# A helical minibinder against a Granulicatella single-stranded DNA-binding protein

The starting design is an 85-residue helical minibinder that meets its target, the single-stranded DNA-binding protein of Granulicatella sp. zg-ZJ, through three helices and two loops.

Target sequence: MNCVNITGYLTKELSLKILENGTKVLNIRLANNQSKKNTSGEYEVCFFNMVAYNQIAENMCQHLKKGDRIGVTGKLISEQYRDKENRECEITKITIQHVDYLM

Starting binder: MSPEEVADRFARLLKKSEKRAKNFLFRNLLGLNSEKQLKILRRVARKGRKANPEAAVRILERGLKKGMFDKKDEKKMREIIKAAQ

The two are predicted to dock like this:
């Protein structure tokens, strides 16, 4: 089972990329207001990197702007890359499968 | 809350708890466009400098590090951070 359901606010303006093969890509960063207190007794804002492709990416860019609230259904993906020092690094992202356009 | 009200409460919280002040500020920046965020942050820097400049700078730098802002606003954020010093 690999399923994520998160609500939050778009932190940045949306910028659609088009890859050489025609794939449309939208990278976003969502700020989630945690409902559970941390070890210090405070509610935290957490940030999640997400990616949408093709029709979902286009629709998001057409309807959303920085500060808008959305609900996301998606899955975790793990991507490996090499940093500037040629070390193997890993980043976890959420691939967006469905967007609920909240007001 | 107006930018002035956010900044006043931020400064009061900053005297009690750096973590509470940080969380309060970050929550009050959600759902806002860049222009509104910068208005709040300029006032927060001024009031935070009076209350605890080192803590205010740490909070503002954490917001920058966490990627809460567009890259186009990074220069303005660094100026705001300098104003809190």
């Amino acid at each position: 089972m690999n399923c994520v359901n998160i609500t939050g606010y778009l932190t940045k303006e949306l910028s659609l990329k088009i890859l050489e093969n025609g794939t449309k890509v939208l990278n976003i960063r969502l700020a989630n207001n945690q409902s559970k207190k941390n070890t210090s007794g405070e509610y935290e804002v957490c940030f999640f990197n997400m990616v949408a492709y093709n029709q979902i990416a286009e629709n998001m860019c057409q309807h959303l702007k920085k500060g808008d609230r959305i609900g996301v259904t998606g899955k975790l993906i793990s991507e490996q890359y090499r940093d500037k020092e040629n070390r193997e690094c890993e980043i976890t992202k959420i691939t967006i499968q469905h967007v609920d356009y909240l007001m | 809350m107006s930018p002035e009200e956010v900044a006043d409460r931020f400064a009061r919280l900053l005297k009690k708890s750096e973590k509470r002040a940080k969380n309060f500020l970050f929550r009050n920046l959600l759902g806002l466009n860049s222009e509104k965020q910068l208005k709040i942050l300029r006032r927060v820097a001024r009031k935070g400098r009076k209350a605890n400049p080192e803590a205010a700078v740490r909070i503002l730098e954490r917001g920058l590090k966490k990627g809460m802002f567009d890259k186009k606003d990074e220069k303005k954020m660094r100026e705001i951070i300098k104003a809190a010093q």

Binder helix 2 lies along a target loop around Glu42 and Val45, the following loop reaches a strand at Tyr9, and helix 3 hydrogen-bonds to target Lys66. Helix 4 and the loop after it meet target Arg29, Phe47, Lys12 and Glu13. Every structure and effect here comes from computer prediction, and none is measured.

## Helix 2 and the interface loops

Leu30Phe changes the binder loop residue that rests against target Tyr9 and Val45. Incorporating it is predicted to reduce affinity sharply. The variant has no reliable docked arrangement, so I can only infer that the ring fits this spot poorly.

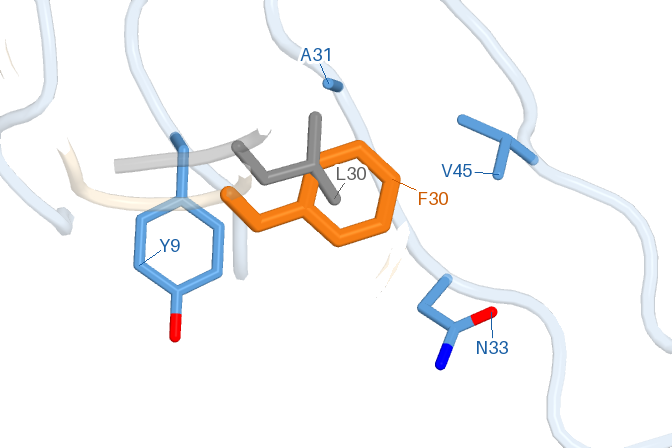
Leu30Phe near target Tyr9, Ala31, Asn33 and Val45, with the old side chain gray, the new one orange and target residues blue. In every panel, a dashed line is a polar contact in that particular model; the text follows the consensus of the predictions, so the two can differ.

Arg20Met + Phe26Gln alters helix 2, where Arg20 forms a salt bridge with target Glu42 and Phe26 leans on Val45. With both in place, predicted binding is weaker than for the starting design. The placement is uncertain, and the loss of a charge cannot be separated from the loss of a ring.

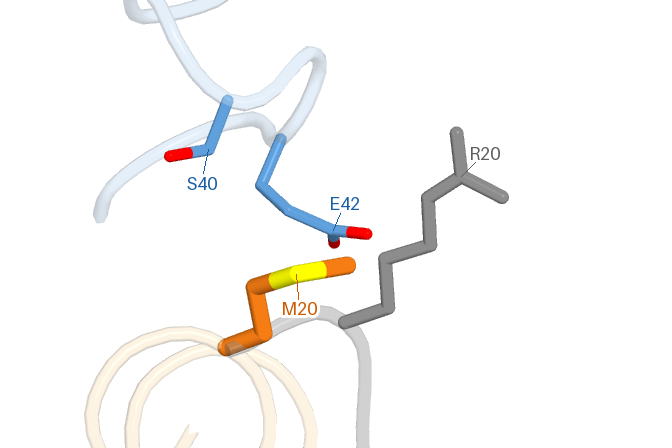
Arg20Met with target Ser40 and Glu42.

Leu30Ala + Met68Gln replaces the binder's loop contacts with target Tyr9 and Val45, and with Phe47, respectively. One would expect this variant to bind far more weakly. No dependable complex emerges. Both changes give up hydrophobic surface, and either could be responsible.

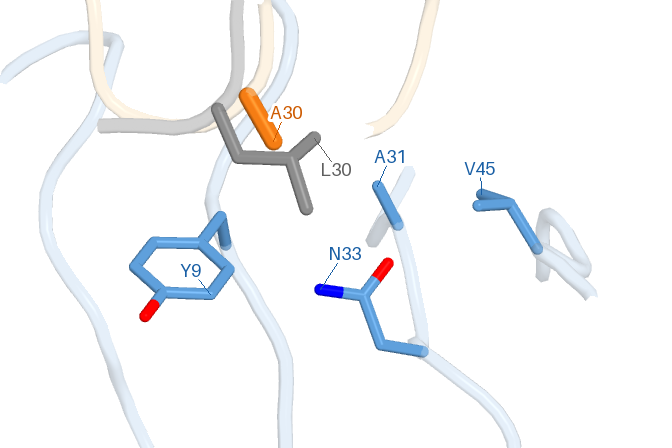
Leu30Ala with target Tyr9, Ala31, Asn33 and Val45.

Next is Asp70Lys. This binder aspartate lies against target Lys12 and Glu13, hydrogen-bonds to the Glu13 backbone and pairs with target Lys66, though it also sits near the negative Glu13 side chain. The predicted call is a large drop in binding, with no trustworthy pose. Lysine cannot accept a hydrogen bond, and the target's lysines probably repel it.

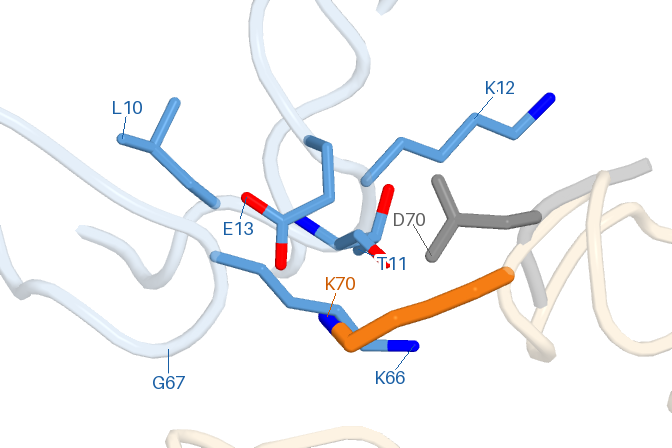
Asp70Lys laid onto the earlier design's pose, with target Lys12, Glu13 and Lys66 among the residues drawn.

Arg20Thr + Lys66Gln changes the partner of target Glu42 and the binder's own Lys66, a helix 4 residue that touches target Phe47 and bonds to Arg29 through its backbone. The pair yields a firmer predicted grip and becomes the working design. Thr20 makes no consistent contact, while Gln66 keeps the lysine's interactions. Removing a positive charge near target Arg29 may help, though the changes are not separated here.

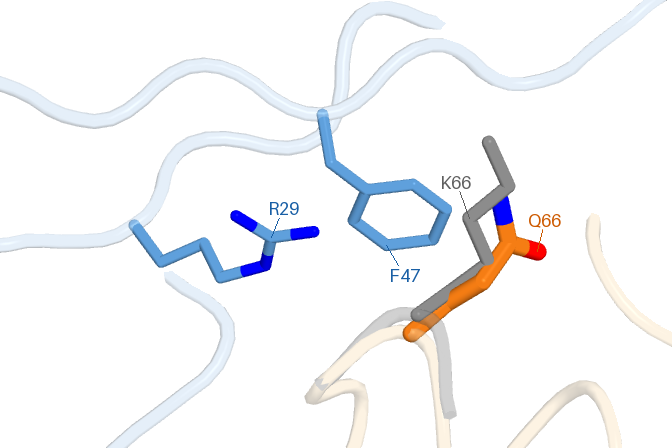
Lys66Gln with target Arg29 and Phe47.

Phe69Ala + Asp70Glu trims a binder ring that only grazes target Thr11, Lys12 and Lys66, and lengthens the acid beside Lys12 and Glu13. Incorporating both is predicted to reduce affinity. Yet Glu70 keeps the aspartate's interactions, and contacts appear elsewhere, including binder Phe26 against target Phe47. The contacts do not explain the loss.

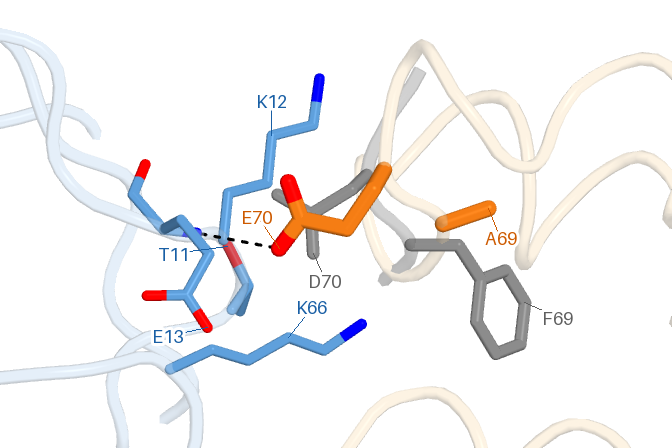
Asp70Glu and Phe69Ala with target Thr11, Lys12, Glu13 and Lys66.

## Around target Asn33, Tyr43 and Val45

Arg27Asn shortens a helix 2 residue that hydrogen-bonds to target Asn33 and lies against both it and Tyr43. With asparagine in place, the target is predicted to be engaged much better, and this becomes the working design. Asn27 retains a bond to Asn33 and adds one to the Tyr43 backbone. A compact amide seems well sized to bridge these groups, with less flexibility to lose than arginine.

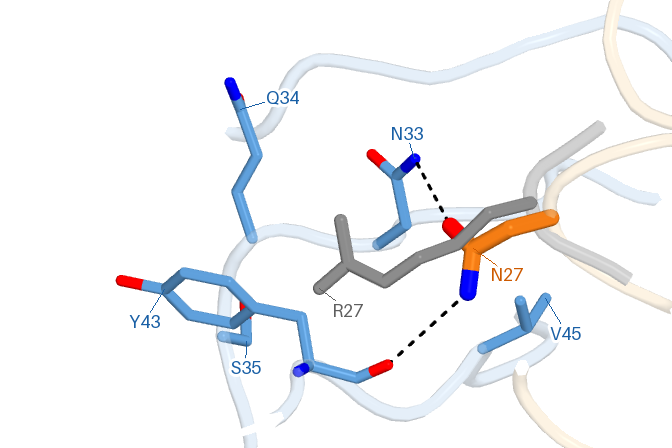
Arg27Asn with target residues including Asn33, Tyr43 and Val45.

Phe26Leu + Leu32Ala shrinks two binder side chains, one on target Val45 and one at the fringe of target Lys66 and Gly67. One would expect much weaker binding than with the working design. Both replacements keep the same neighbours, so the contacts give no clear cause. Less buried surface or poorer support for the binder's loop is possible.

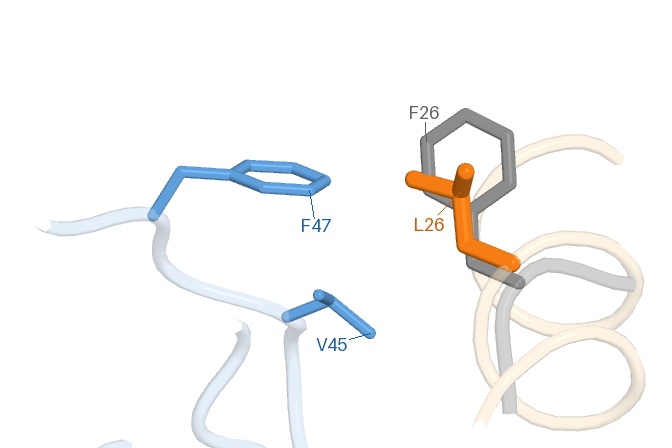
Phe26Leu with target Val45 and Phe47.

Then comes Asn23Ile + Gly63Ala. Binder Asn23 now rests against target Glu44, while Gly63, in helix 4, has no lasting target contact. The predicted call is enhanced binding, and both changes carry forward. Ile23 reaches target Asn38 as well as Glu44, and the binder's Met68 backbone gains a hydrogen bond to target Lys66. Isoleucine may cover the target loop better, and alanine may steady its helix, but neither can take sole credit.

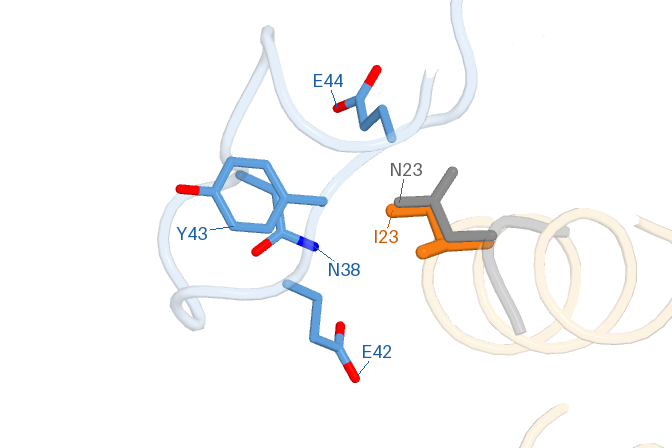
Asn23Ile with target Asn38, Glu42, Tyr43 and Glu44.

Thr20Arg restores the original binder residue where threonine just brushes target Glu42. It yields a binder predicted to grip about as firmly as the working design, which stays unchanged. The salt bridge returns, but Ile23 loses target Asn38 and Phe26 loses target Phe47, perhaps cancelling any benefit.

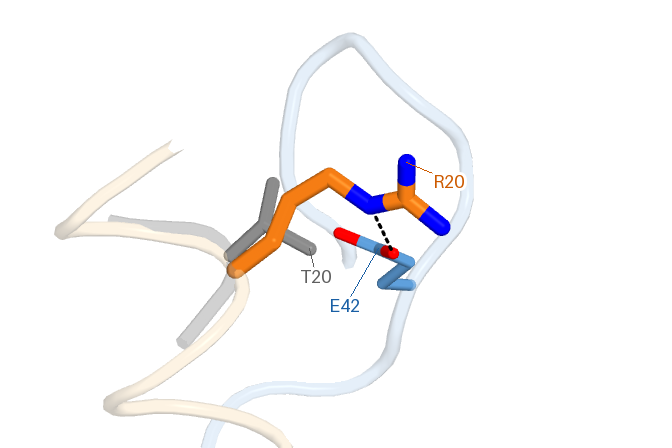
Thr20Arg with target Glu42.

## Helix 3 and the neighbouring loops

Lys39Glu reverses a charge on binder helix 3, at a position with no regular target contact. Incorporating it is predicted to leave affinity essentially unaltered, and it is not kept. Glu39 also finds no partner, so it is probably too distant to matter.

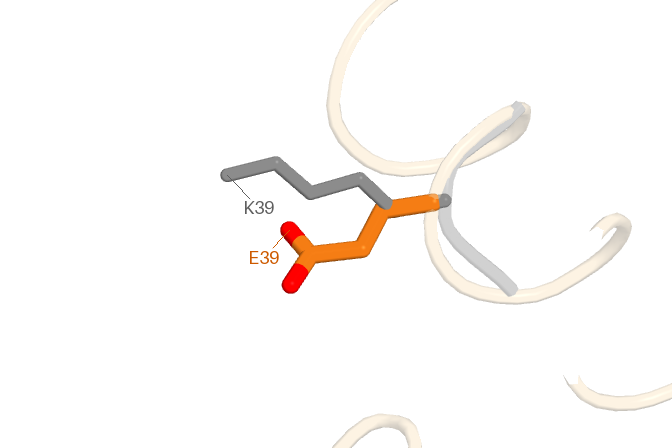
Lys39Glu, with no target residue close enough to draw.

Leu30Lys puts a charge where the binder's leucine now nestles among target Tyr9, Asn33 and Val45. With it in place, predicted engagement is far worse. Lys30 still touches Tyr9 and hydrogen-bonds to Asn33, but the Val45 contact goes, as does binder Asn27's bond to Asn33. The lysine appears to compete with a neighbour while filling the site less well.

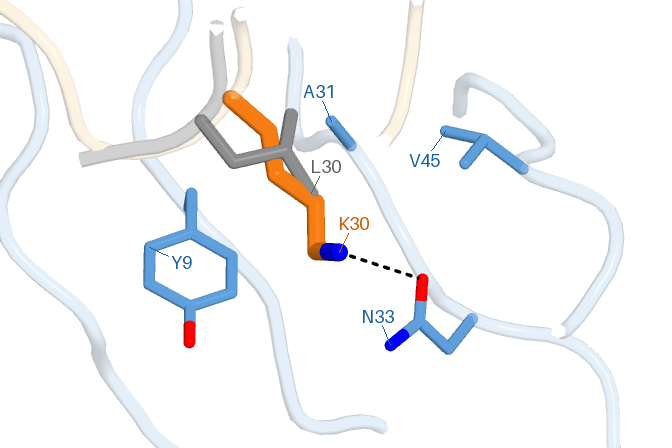
Leu30Lys with target Tyr9, Ala31, Asn33 and Val45.

Thr20Arg + Lys39Glu combines changes at the binder's faint contact with target Glu42 and its noncontacting helix 3 position. One would expect binding about as tight as before, and the working design stands. Arg20 again pairs with Glu42 while Ile23 loses target Asn38, and Glu39 stays clear. This salt bridge seems dispensable.

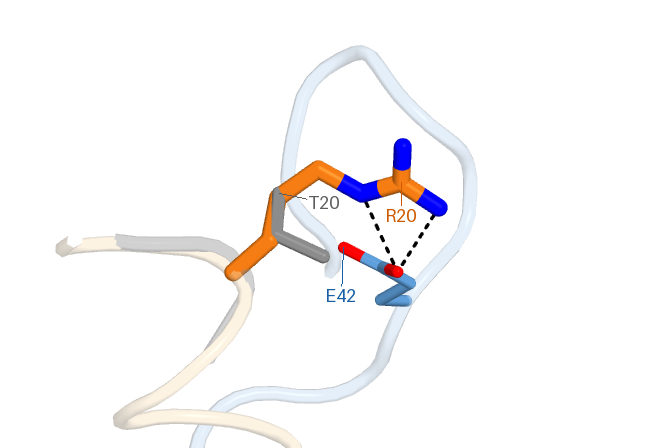
Thr20Arg with target Glu42.

Now take Phe69Tyr + Asp70Asn. Binder Phe69 skims target Thr11, Lys12 and Lys66, and Asp70 holds the Lys12 and Glu13 loop. The predicted call is greatly reduced binding. Tyr69 only grazes target Lys66 and Asn70 loses steady contact, despite gains at binder Gln66 and Met68. The acid's charge may be needed to seat this loop, though the tyrosine could also contribute.

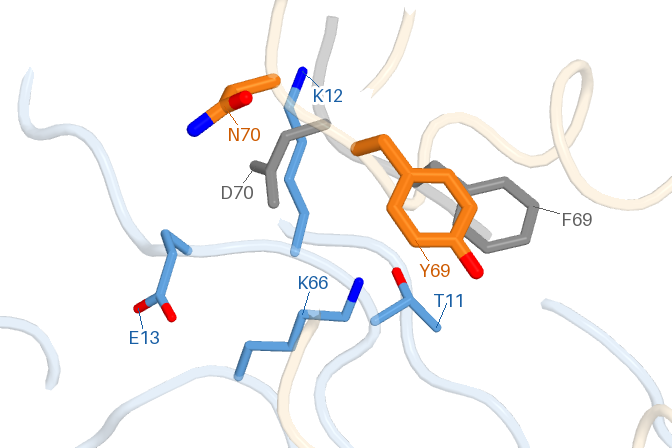
Asp70Asn and Phe69Tyr with target Thr11, Lys12, Glu13 and Lys66.

Gln37Thr changes a helix 3 residue that hydrogen-bonds to target Lys66. It yields a less firm predicted grip. Thr37 scarcely reaches the lysine, and binder Ser34 loses its bond to it too, although Gln66 gains one to target Arg29. Glutamine's length probably helps hold the target lysine where Ser34 can meet it.

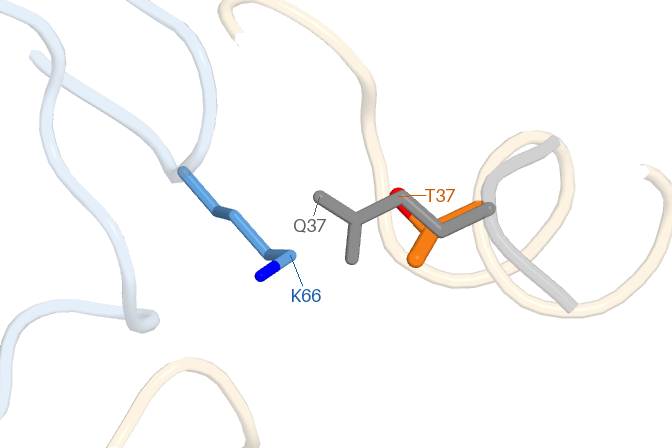
Gln37Thr with target Lys66.

## The end of helix 2 and its loop

Asn27Leu replaces the binder amide bonded to target Asn33 and the Tyr43 backbone. Incorporating it is predicted to cut affinity heavily, and no convincing complex forms in the model. Leucine is similar in size but cannot make those hydrogen bonds, which suggests that polarity matters here.

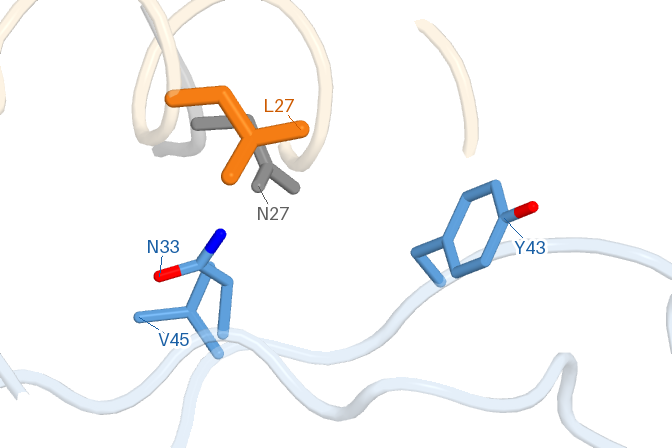
Asn27Leu with target Asn33, Tyr43 and Val45.

Leu30Gln offers a neutral polar side chain at the binder's contact with target Tyr9, Asn33 and Val45. With it in place, the target is predicted to be engaged much less well, and the pose is unreliable. Given the phenylalanine and lysine results, the site seems to select for both shape and hydrophobicity.

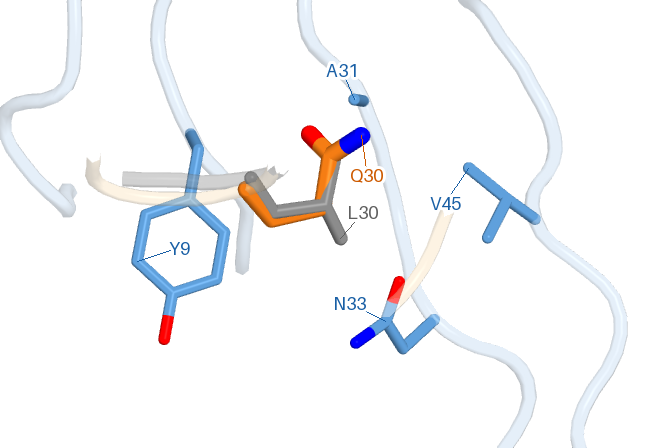
Leu30Gln with target Tyr9, Ala31, Asn33 and Val45.

Phe26Asn + Phe69Tyr changes the binder ring spanning target Val45 and Phe47, plus the ring at the edge of Thr11, Lys12 and Lys66. One would expect far weaker binding. Asn26 keeps Val45 but loses Phe47, and Tyr69 only brushes target Lys12. Lost aromatic packing is a plausible cause, but neither change is tested alone.

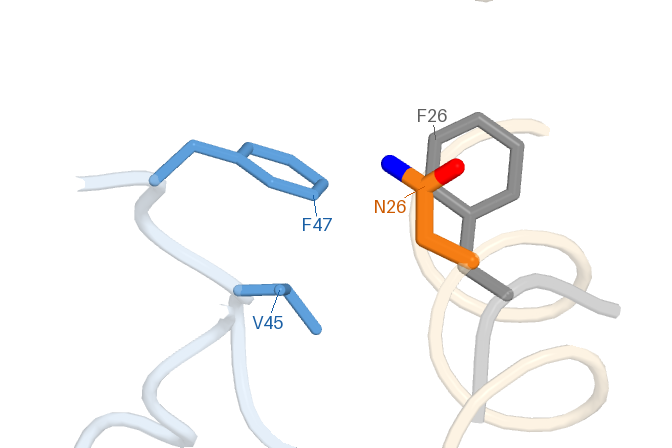
Phe26Asn with target Val45 and Phe47.

## What the target asks of a binder

The best design carries Arg20Thr + Asn23Ile + Arg27Asn + Gly63Ala + Lys66Gln. It has a confidently modelled interface and is predicted to bind far better than the starting design.

Final binder: MSPEEVADRFARLLKKSEKTAKIFLFNNLLGLNSEKQLKILRRVARKGRKANPEAAVRILERALKQGMFDKKDEKKMREIIKAAQ

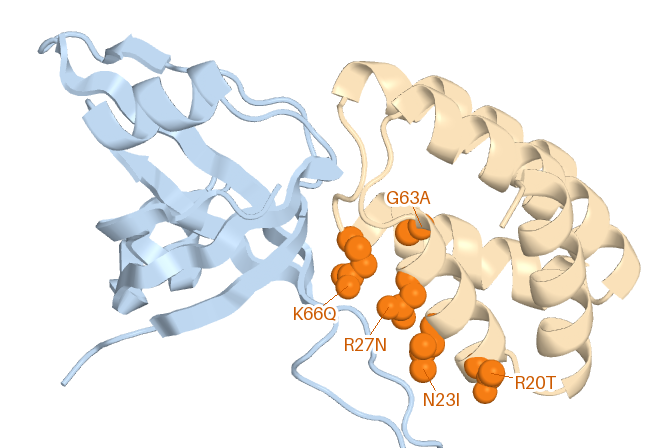
The final complex, with the target pale blue, the binder pale orange and side chains that differ from the start as orange spheres.

The predictions favor a hydrophobic centre, with binder Leu30 against target Tyr9 and Val45, and Phe26 and Met68 against Phe47. Leucine is the clearest requirement, since the latter two are only changed in pairs. Around that centre they favor polar groups of the right length: Asn27 bridging target Asn33 and the Tyr43 backbone, Gln37 and Ser34 meeting target Lys66, and Asp70 at the Glu13 backbone.

Binder Ile23, Ala63 and Gln66 belong to favorable pairs, with their individual shares unknown. Binder positions 20 and 39 tolerate a change of charge. The predictions argue against aromatic or polar replacements at binder position 30, a hydrophobe at 27, a short side chain at 37 and a positive charge at 70, and they suggest caution about giving up either ring at 26 or 69.